Biochemist: The target is thymidylate kinase from an unclassified Candidatus Melainabacteria organism: MYFITFEGIDGSGKTTQIDLLKKHFSGRKDVIFTANPGETQLGKELRKILLHRNDLKLSEINEMFLFFTGIQDNYEKVILPAISQEKNVLCDRYYDSTIAYQGFGRRLDINKILKLVEVTALPEPNLTILFRIDFDVFLERAEKKASKDKIESSKSQFYKSVISGYDELAKIHKNRYVVLDGLRPIELLHKQVIEVLKDRLNIC

The starting binder is this nanobody: QVQLQESGGGLVQAGGSLRLSCAASGSDVSSNDVTWYRQAPGKQREWVATMDKSGKLYYASSVEGRFTLSRDNAKNTVYLQMNSLKPEDTAVYYCNLYEGGQFYWGQGTQVTVSS

Backbone model:
């Protein structure tokens, strides 16, 4: 039984690939899917706060704490029990998202995030699949979705930093990272994800 | 060690043809996905075409109908036949092989299409 995480910037194709995996593993009792934020009852409430309560004007550190609280709750209530029952866990985003978005993107002190991982004893994933695209591809995809409105330069730097953050995580953690090219067509990328799970973890 | 060597690039006029080669050592092209990418100066890397390990062929819409993949297992080589070349096809072309959870890249071959 293995703990697998999926990471990538918005527009990288991650969600589509997870949906295809849910179809591929449909009916399997030994594979479960979960996601951060928003999987547990607490996580759903935290997601509402994080996404819809801009009026609260959360500090960057409090934003990070709320994301992290959701991850810990999901681990305690979903991930750990599933692994203990000898199930493989496919998790959409994990603390690497917090490092990429809050650490690199928001420029919060990454050492604080790493200390939270240590204090909460959150396990390192056995495998992390990163769906990677360049900023220009991200920008093109985001502008099509947003009816051709341009992304402001301050937001551009944030997303560049997130991509750079994922690149750094993949370099530091090369033993558990597999970087897949989000430019590949959906069908081909899906086949590649299946091959990675088979080749690295013997999950067919 | 898996190694890839691209060749066959050069200067050609618009409408012309080139055949690129990706010769592999340390791994078999017949057992693995082999992909061509390209990168023009100041542009991002772009996916061009893939031959998967079952032999199925995939092409980017920008090259479909003009580019053709083939394989010579005896030479352990994948070919990209490029016909009806356009100035926008000008780029360094890279081949890439996926094996055992890892990607292997060649050093690239330059293709220049003059108008």
């Amino acid at each position: 039984m293995y703990f697998i995480t999926f990471e990538g910037i918005d527009g990288s194709g991650k969600t589509t690939q997870i949906d295809l995996l849910k179809k591929h593993f449909s009916g399997r009792k030994d594979v479960i899917f979960t996601a951060n934020p928003g999987e547990t009852q607490l996580g759903k409430e935290l997601r509402k706060i994080l996404l819809h309560r801009n009026d609260l004007k959360l500090s960057e550190i409090n934003e990070m704490f709320l994301f992290f609280t959701g991850i810990q709750d999901n681990y305690e209530k979903v991930i750990l029990p599933a692994i203990s029952q000898e199930k493989n866990v496919l998790c959409d985003r994990y603390y690497d998202s917090t490092i990429a978005y809050q650490g690199f993107g928001r420029r919060l002190d990454i050492n604080k995030i790493l200390k939270l991982v240590e204090v909460t004893a959150l396990p390192e994933p056995n495998l992390t699949i990163l769906f990677r695209i360049d900023f220009d591809v991200f920008l093109e995809r985001a502008e099509k979705k947003a009816s051709k409105d341009k992304i402001e330069s301050s937001k551009s730097q944030f997303y560049k930093s997130v991509i750079s953050g994922y690149d750094e995580l993949a370099k530091i953690h090369k033993n558990r990272y597999v970087v897949l090219d989000g430019l590949r067509p959906i069908e081909l990328l899906h086949k590649q994800v299946i091959e990675v799970l088979k080749d690295r973890l013997n999950i067919c | 060690q898996v190694q890839l060597q691209e060749s066959g690039g050069g200067l050609v006029q618009a409408g012309g043809s080139l055949r690129l080669s990706c010769a592999a050592s340390g791994s078999d092209v017949s057992s693995n996905d082999v992909t061509w990418y390209r990168q023009a100066p100041g542009k991002q890397r772009e996916w061009v075409a893939t031959m998967d390990k079952s032999g199925k062929l995939y092409y980017a819409s920008s090259v479909e109908g003009r580019f053709t993949l083939s394989r010579d297992n005896a030479k352990n080589t994948v070919y990209l036949q490029m016909n009806s070349l356009k100035p926008e096809d000008t780029a360094v072309y890279y081949c890439n092989l996926y094996e055992g959870g890892q990607f292997y890249w060649g050093q690239g071959t330059q293709v220049t299409v003059s108008s």

How does it sit?

Structural biologist: The structures and binding effects are computed, not measured, and may be mistaken. Numbering is sequential along each chain, and every residue I name above 130 is the target's. The nanobody's CDR2 pairs D52 with K191, K53 with E195 and K56 with E187, along one target helix. W47, T50 and Y58 gather around L188, while D33 and T35 in CDR1 engage R184. In CDR3, Y98 lies against E195 and V196, and F103 against L180 and Q192.

Biochemist: Call the best design at any point the parent sequence. What does D52T+K53Y+Y58H+G101N do?

Structural biologist: This candidate is predicted to bind more weakly. It has no reliable placement, so its new contacts are unknown. It removes the charges that pair with K191 and E195, a plausible cost, though no single swap can be blamed.

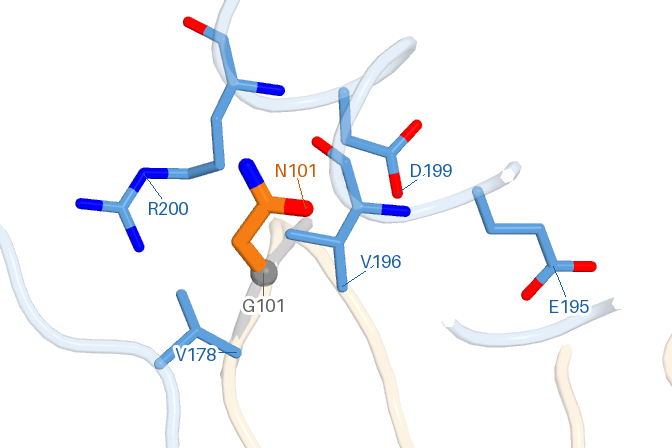
G101N overlaid on the parent's pose near target V178, E195, V196, D199 and R200, with the old side chain gray, the new orange and target residues blue. Each close-up shows one of several predicted models, with close polar atoms joined by dashes; the text counts only contacts that most of the models share.

Biochemist: What about Y58A+Y98L+G100K+G101S?

Structural biologist: Weaker binding is predicted, so the parent sequence stays. The pose is again uncertain. Alanine and leucine cannot supply the tyrosines' hydrogen bonds, from Y58 to K191 and Y98 to D199, which may contribute.

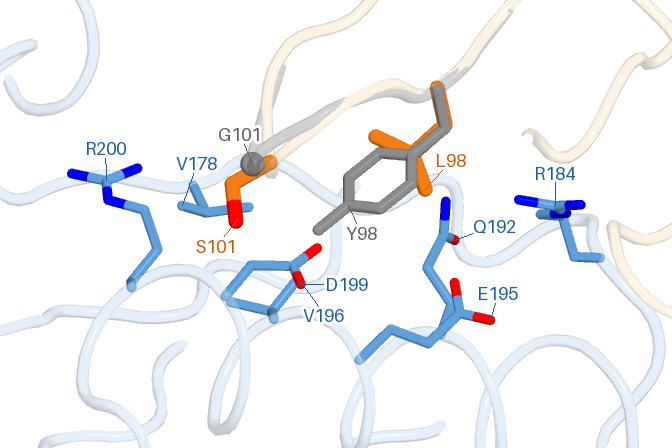
Y98L+G101S overlaid on the parent's pose, near target V178, E195, V196 and D199.

Biochemist: And G101L alone?

Structural biologist: Predicted binding is about the same, and the swap is not kept. Glycine grazes V178, D199 and R200, while leucine, in a different pose, only brushes D134. The larger side chain seems to find nothing substantial to hold.

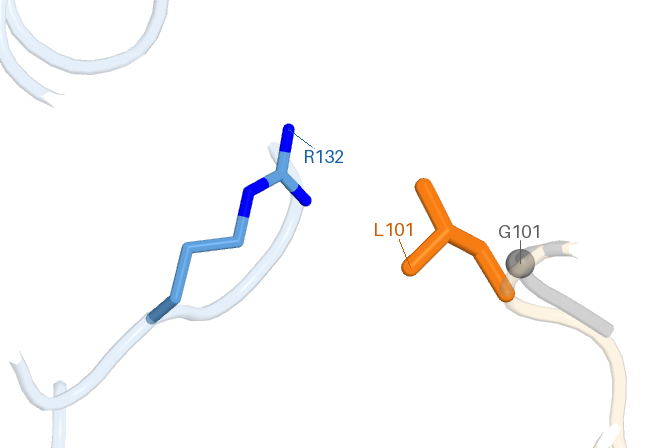
G101L near target R132, with the parent overlaid on the new pose.

Biochemist: How does Y98W+E99K+G100S+G101P fare?

Structural biologist: It is predicted to bind far more tightly and becomes the parent sequence. W98 keeps the contact with V196, spreads onto L180 and Q192, and hydrogen-bonds to E195. Where the glycines hardly reach the target, S100 rests against E195 and takes over the tyrosine's hydrogen bond to D199, and P101 meets V178. Position 99 has no lasting contact either way. Fuller coverage of the hydrophobic patch may explain the gain, but the credit belongs to the set.

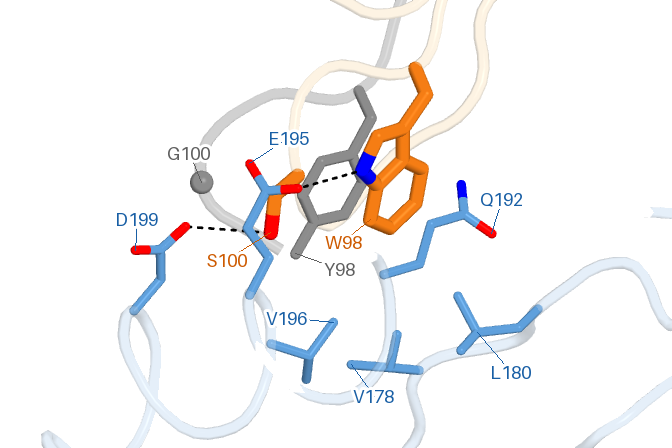
Y98W+G100S beside target V178, L180, Q192, E195, V196 and D199.

Biochemist: What happens with K53E+K56Y+S100F+P101L?

Structural biologist: This one is predicted to bind far more weakly and is dropped. Reversing the charge at 53 moves its salt bridge from E195 to K191, and Y58 loses its hydrogen bond to that lysine. Neither Y56 nor F100 finds a stable partner, so serine's bond to D199 disappears. L101 leaves V178 for E195, V196, D199 and R200, apparently without making up the loss.

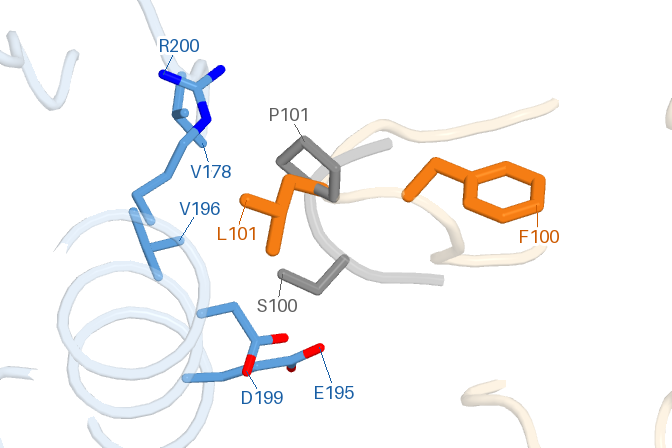
S100F+P101L among target V178, E195, V196, D199 and R200.

Biochemist: And F103D?

Structural biologist: Tighter binding is predicted, and the swap is carried forward. Phenylalanine leans on L180 and R184, whereas aspartate forms a salt bridge with R184. Elsewhere, D33 gains a hydrogen bond to Q192, while those from T35 to R184 and Y58 to K191 go. As a lone swap, it suggests that the arginine is better served by an opposite charge than by an aromatic ring.

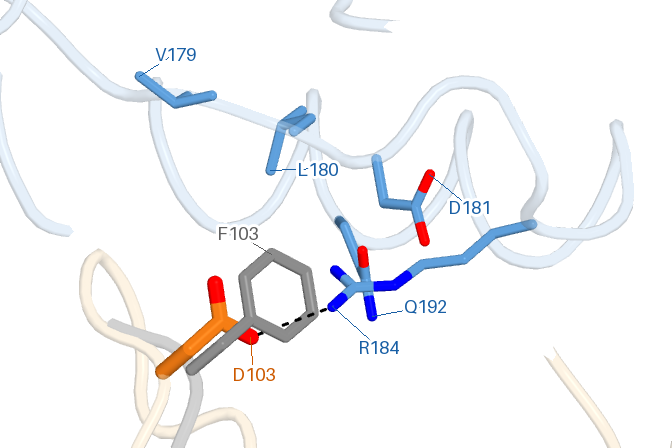
F103D with target V179, L180, D181, R184 and Q192.

Biochemist: What does W98Q+P101Q do?

Structural biologist: The candidate is predicted to bind far more weakly, so the parent sequence stands. The pose changes, Q98 only skims D181 and R184, and Q101 has no persistent contact. Flexible, polar glutamines are probably poor substitutes for rings covering V178, L180 and V196.

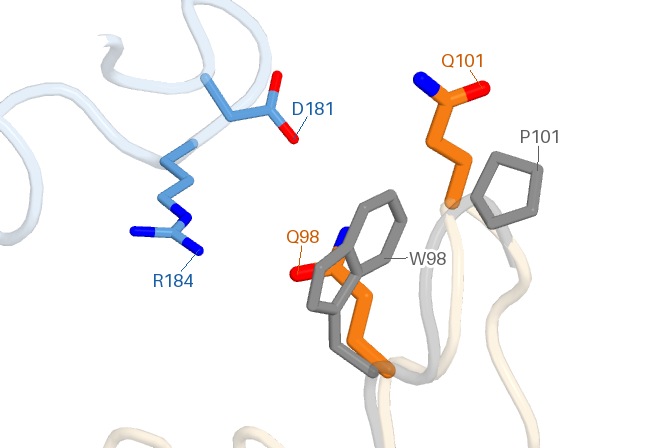
W98Q+P101Q near target D181 and R184, with the parent overlaid on the new pose.

Biochemist: How about T50S+S54D in CDR2?

Structural biologist: That candidate is predicted to bind more tightly, and both swaps stay. Position 54 goes from a glancing contact with K191 to a salt bridge, joining D52 there. The smaller S50 eases off L188, while D33 settles against that leucine and K56 and Y58 close in on E187. The added charge pair is an appealing explanation, but the swaps are not tested separately.

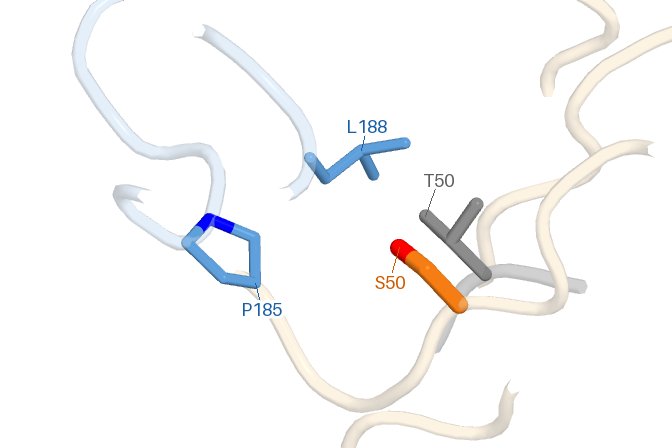
T50S beside target P185 and L188.

Biochemist: What comes of W98F+P101G?

Structural biologist: Predicted binding is essentially unchanged, and the parent sequence is retained. F98 holds L180 and Q192 but gives up E195 and V196, and G101 only brushes V178 and V196. S100 adjusts, adding a backbone hydrogen bond with E195. A smaller aromatic ring seems adequate in this combination, and the proline dispensable.

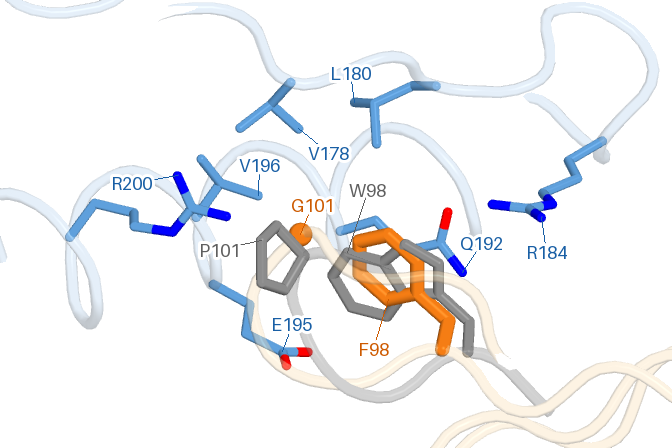
W98F+P101G near target V178, L180, Q192, E195 and V196.

Biochemist: And D103N?

Structural biologist: It is predicted to bind more weakly, so aspartate stays. Asparagine hydrogen-bonds to R184 and the backbone of V179, but cannot form the salt bridge. Because the two side chains are nearly the same size, this points to the negative charge as the useful feature.

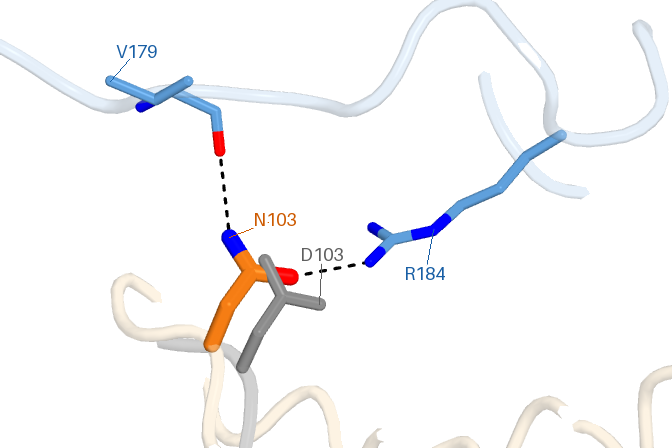
D103N beside target V179 and R184.

Biochemist: What is the effect of D52Y+Y58R?

Structural biologist: Much weaker binding is predicted, and neither swap is kept. Y52 lies against L188 instead of pairing with K191, and D54 loses its bridge to that lysine too. R58 trades tyrosine's broad contact with P185, E187 and L188 for a salt bridge to E187. D33 picks up K191, but the new charge pairs seem not to replace the old arrangement.

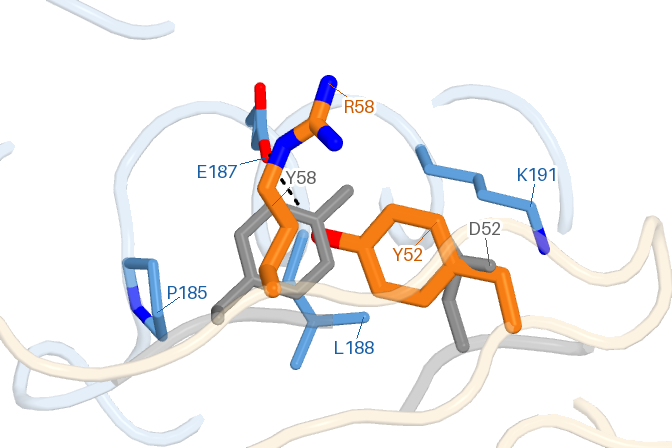
D52Y+Y58R with target P185, E187, L188 and K191.

Biochemist: How does D52N+K56R compare with the parent sequence?

Structural biologist: It is predicted to bind far more weakly and is set aside. Neutral N52 merely grazes Q192, and neither it nor D54 bridges to K191. R56 abandons E187 for E195 and D199, farther along the helix. Even conservative swaps can apparently disrupt how CDR2 lines up with the target's charges.

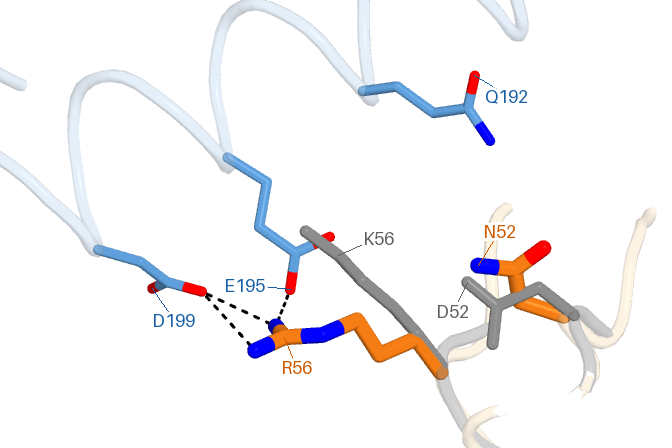
D52N+K56R near target Q192, E195 and D199, with the parent overlaid on the new pose.

Biochemist: What about S31T+S50T+W98F+S100T?

Structural biologist: Predicted binding is far weaker, leaving the parent sequence in place. Position 31 still has no regular partner. T50 regains L188 as D33 loses it, F98 again gives up E195 and V196, and T100 lies along E195, V196 and D199 without serine's hydrogen bond. Since T50 and F98 are each tolerated in earlier designs, these contacts do not clearly explain so large a drop.

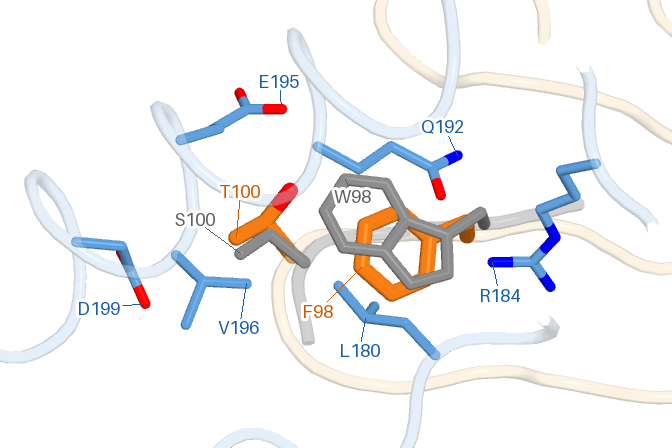
W98F+S100T among target L180, Q192, E195, V196 and D199.

Biochemist: And D52Y+Y58N?

Structural biologist: This candidate is predicted to bind far more weakly and is discarded. No dependable pose emerges, so I can only infer that losing the acid facing K191, the ring over P185, E187 and L188, or both is costly.

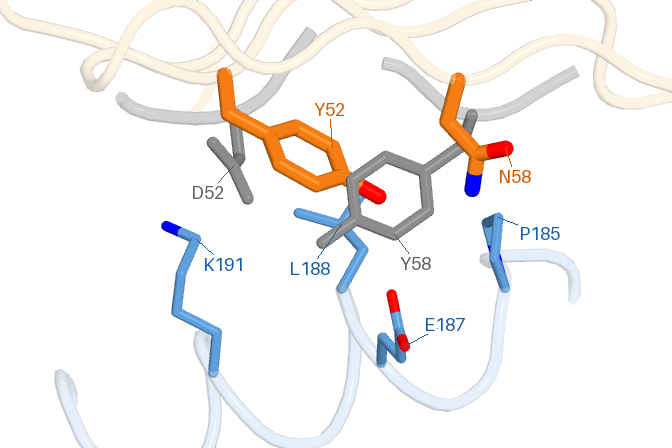
D52Y+Y58N near target P185, E187, L188 and K191.

Biochemist: What does S100N do?

Structural biologist: It makes little difference to predicted binding, so serine remains. Asparagine exchanges the hydrogen bond to D199 for one to the backbone of E195, and rests against E195 and V196. That looks like an even trade.

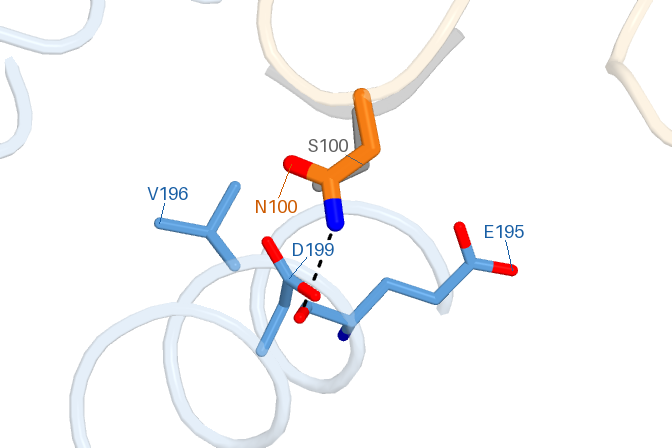
S100N beside target E195, V196 and D199.

Biochemist: Which design comes out best overall?

Structural biologist: The one carrying T50S+S54D+Y98W+E99K+G100S+G101P+F103D. It is predicted to bind far more tightly than the starting design, with a confidently modelled interface.

Its sequence is: QVQLQESGGGLVQAGGSLRLSCAASGSDVSSNDVTWYRQAPGKQREWVASMDKDGKLYYASSVEGRFTLSRDNAKNTVYLQMNSLKPEDTAVYYCNLWKSPQDYWGQGTQVTVSS

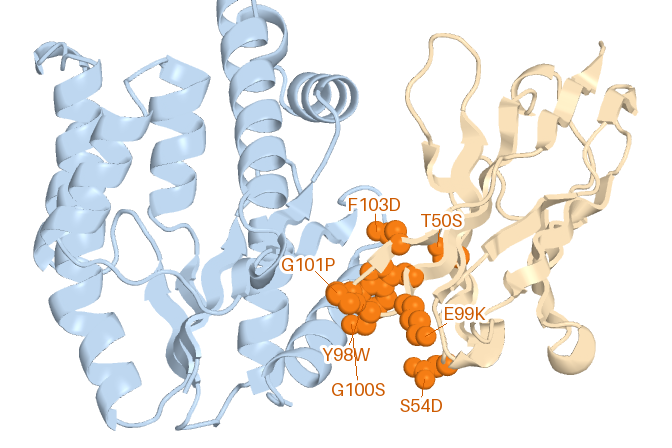
The whole final complex, with the target pale blue, the binder pale orange and side chains that differ from the start as orange spheres.

Biochemist: So what does this target want from a binder?

Structural biologist: The predictions favor matched charges around covered hydrophobic patches. The clearest case is an acid at binder position 103 facing R184, where aspartate beats both phenylalanine and asparagine. In CDR2, the favored arrangement has acids at 52 and 54 for K191, lysines at 53 and 56 for E195 and E187, and tyrosine at 58 over P185 and L188. In CDR3, it has an aromatic ring at 98 against L180 and Q192, and a compact hydrogen-bonding residue, serine or asparagine, at 100. Framework residues Y37, Q44, R45 and W47 also make contacts, though no swap tests them.

The predictions argue against removing the acid at 52, replacing Y58, putting glutamines at 98 and 101, or adding a bulky ring at 100. Each of those warnings comes from combined swaps, so they are less certain than the case against neutralizing D103.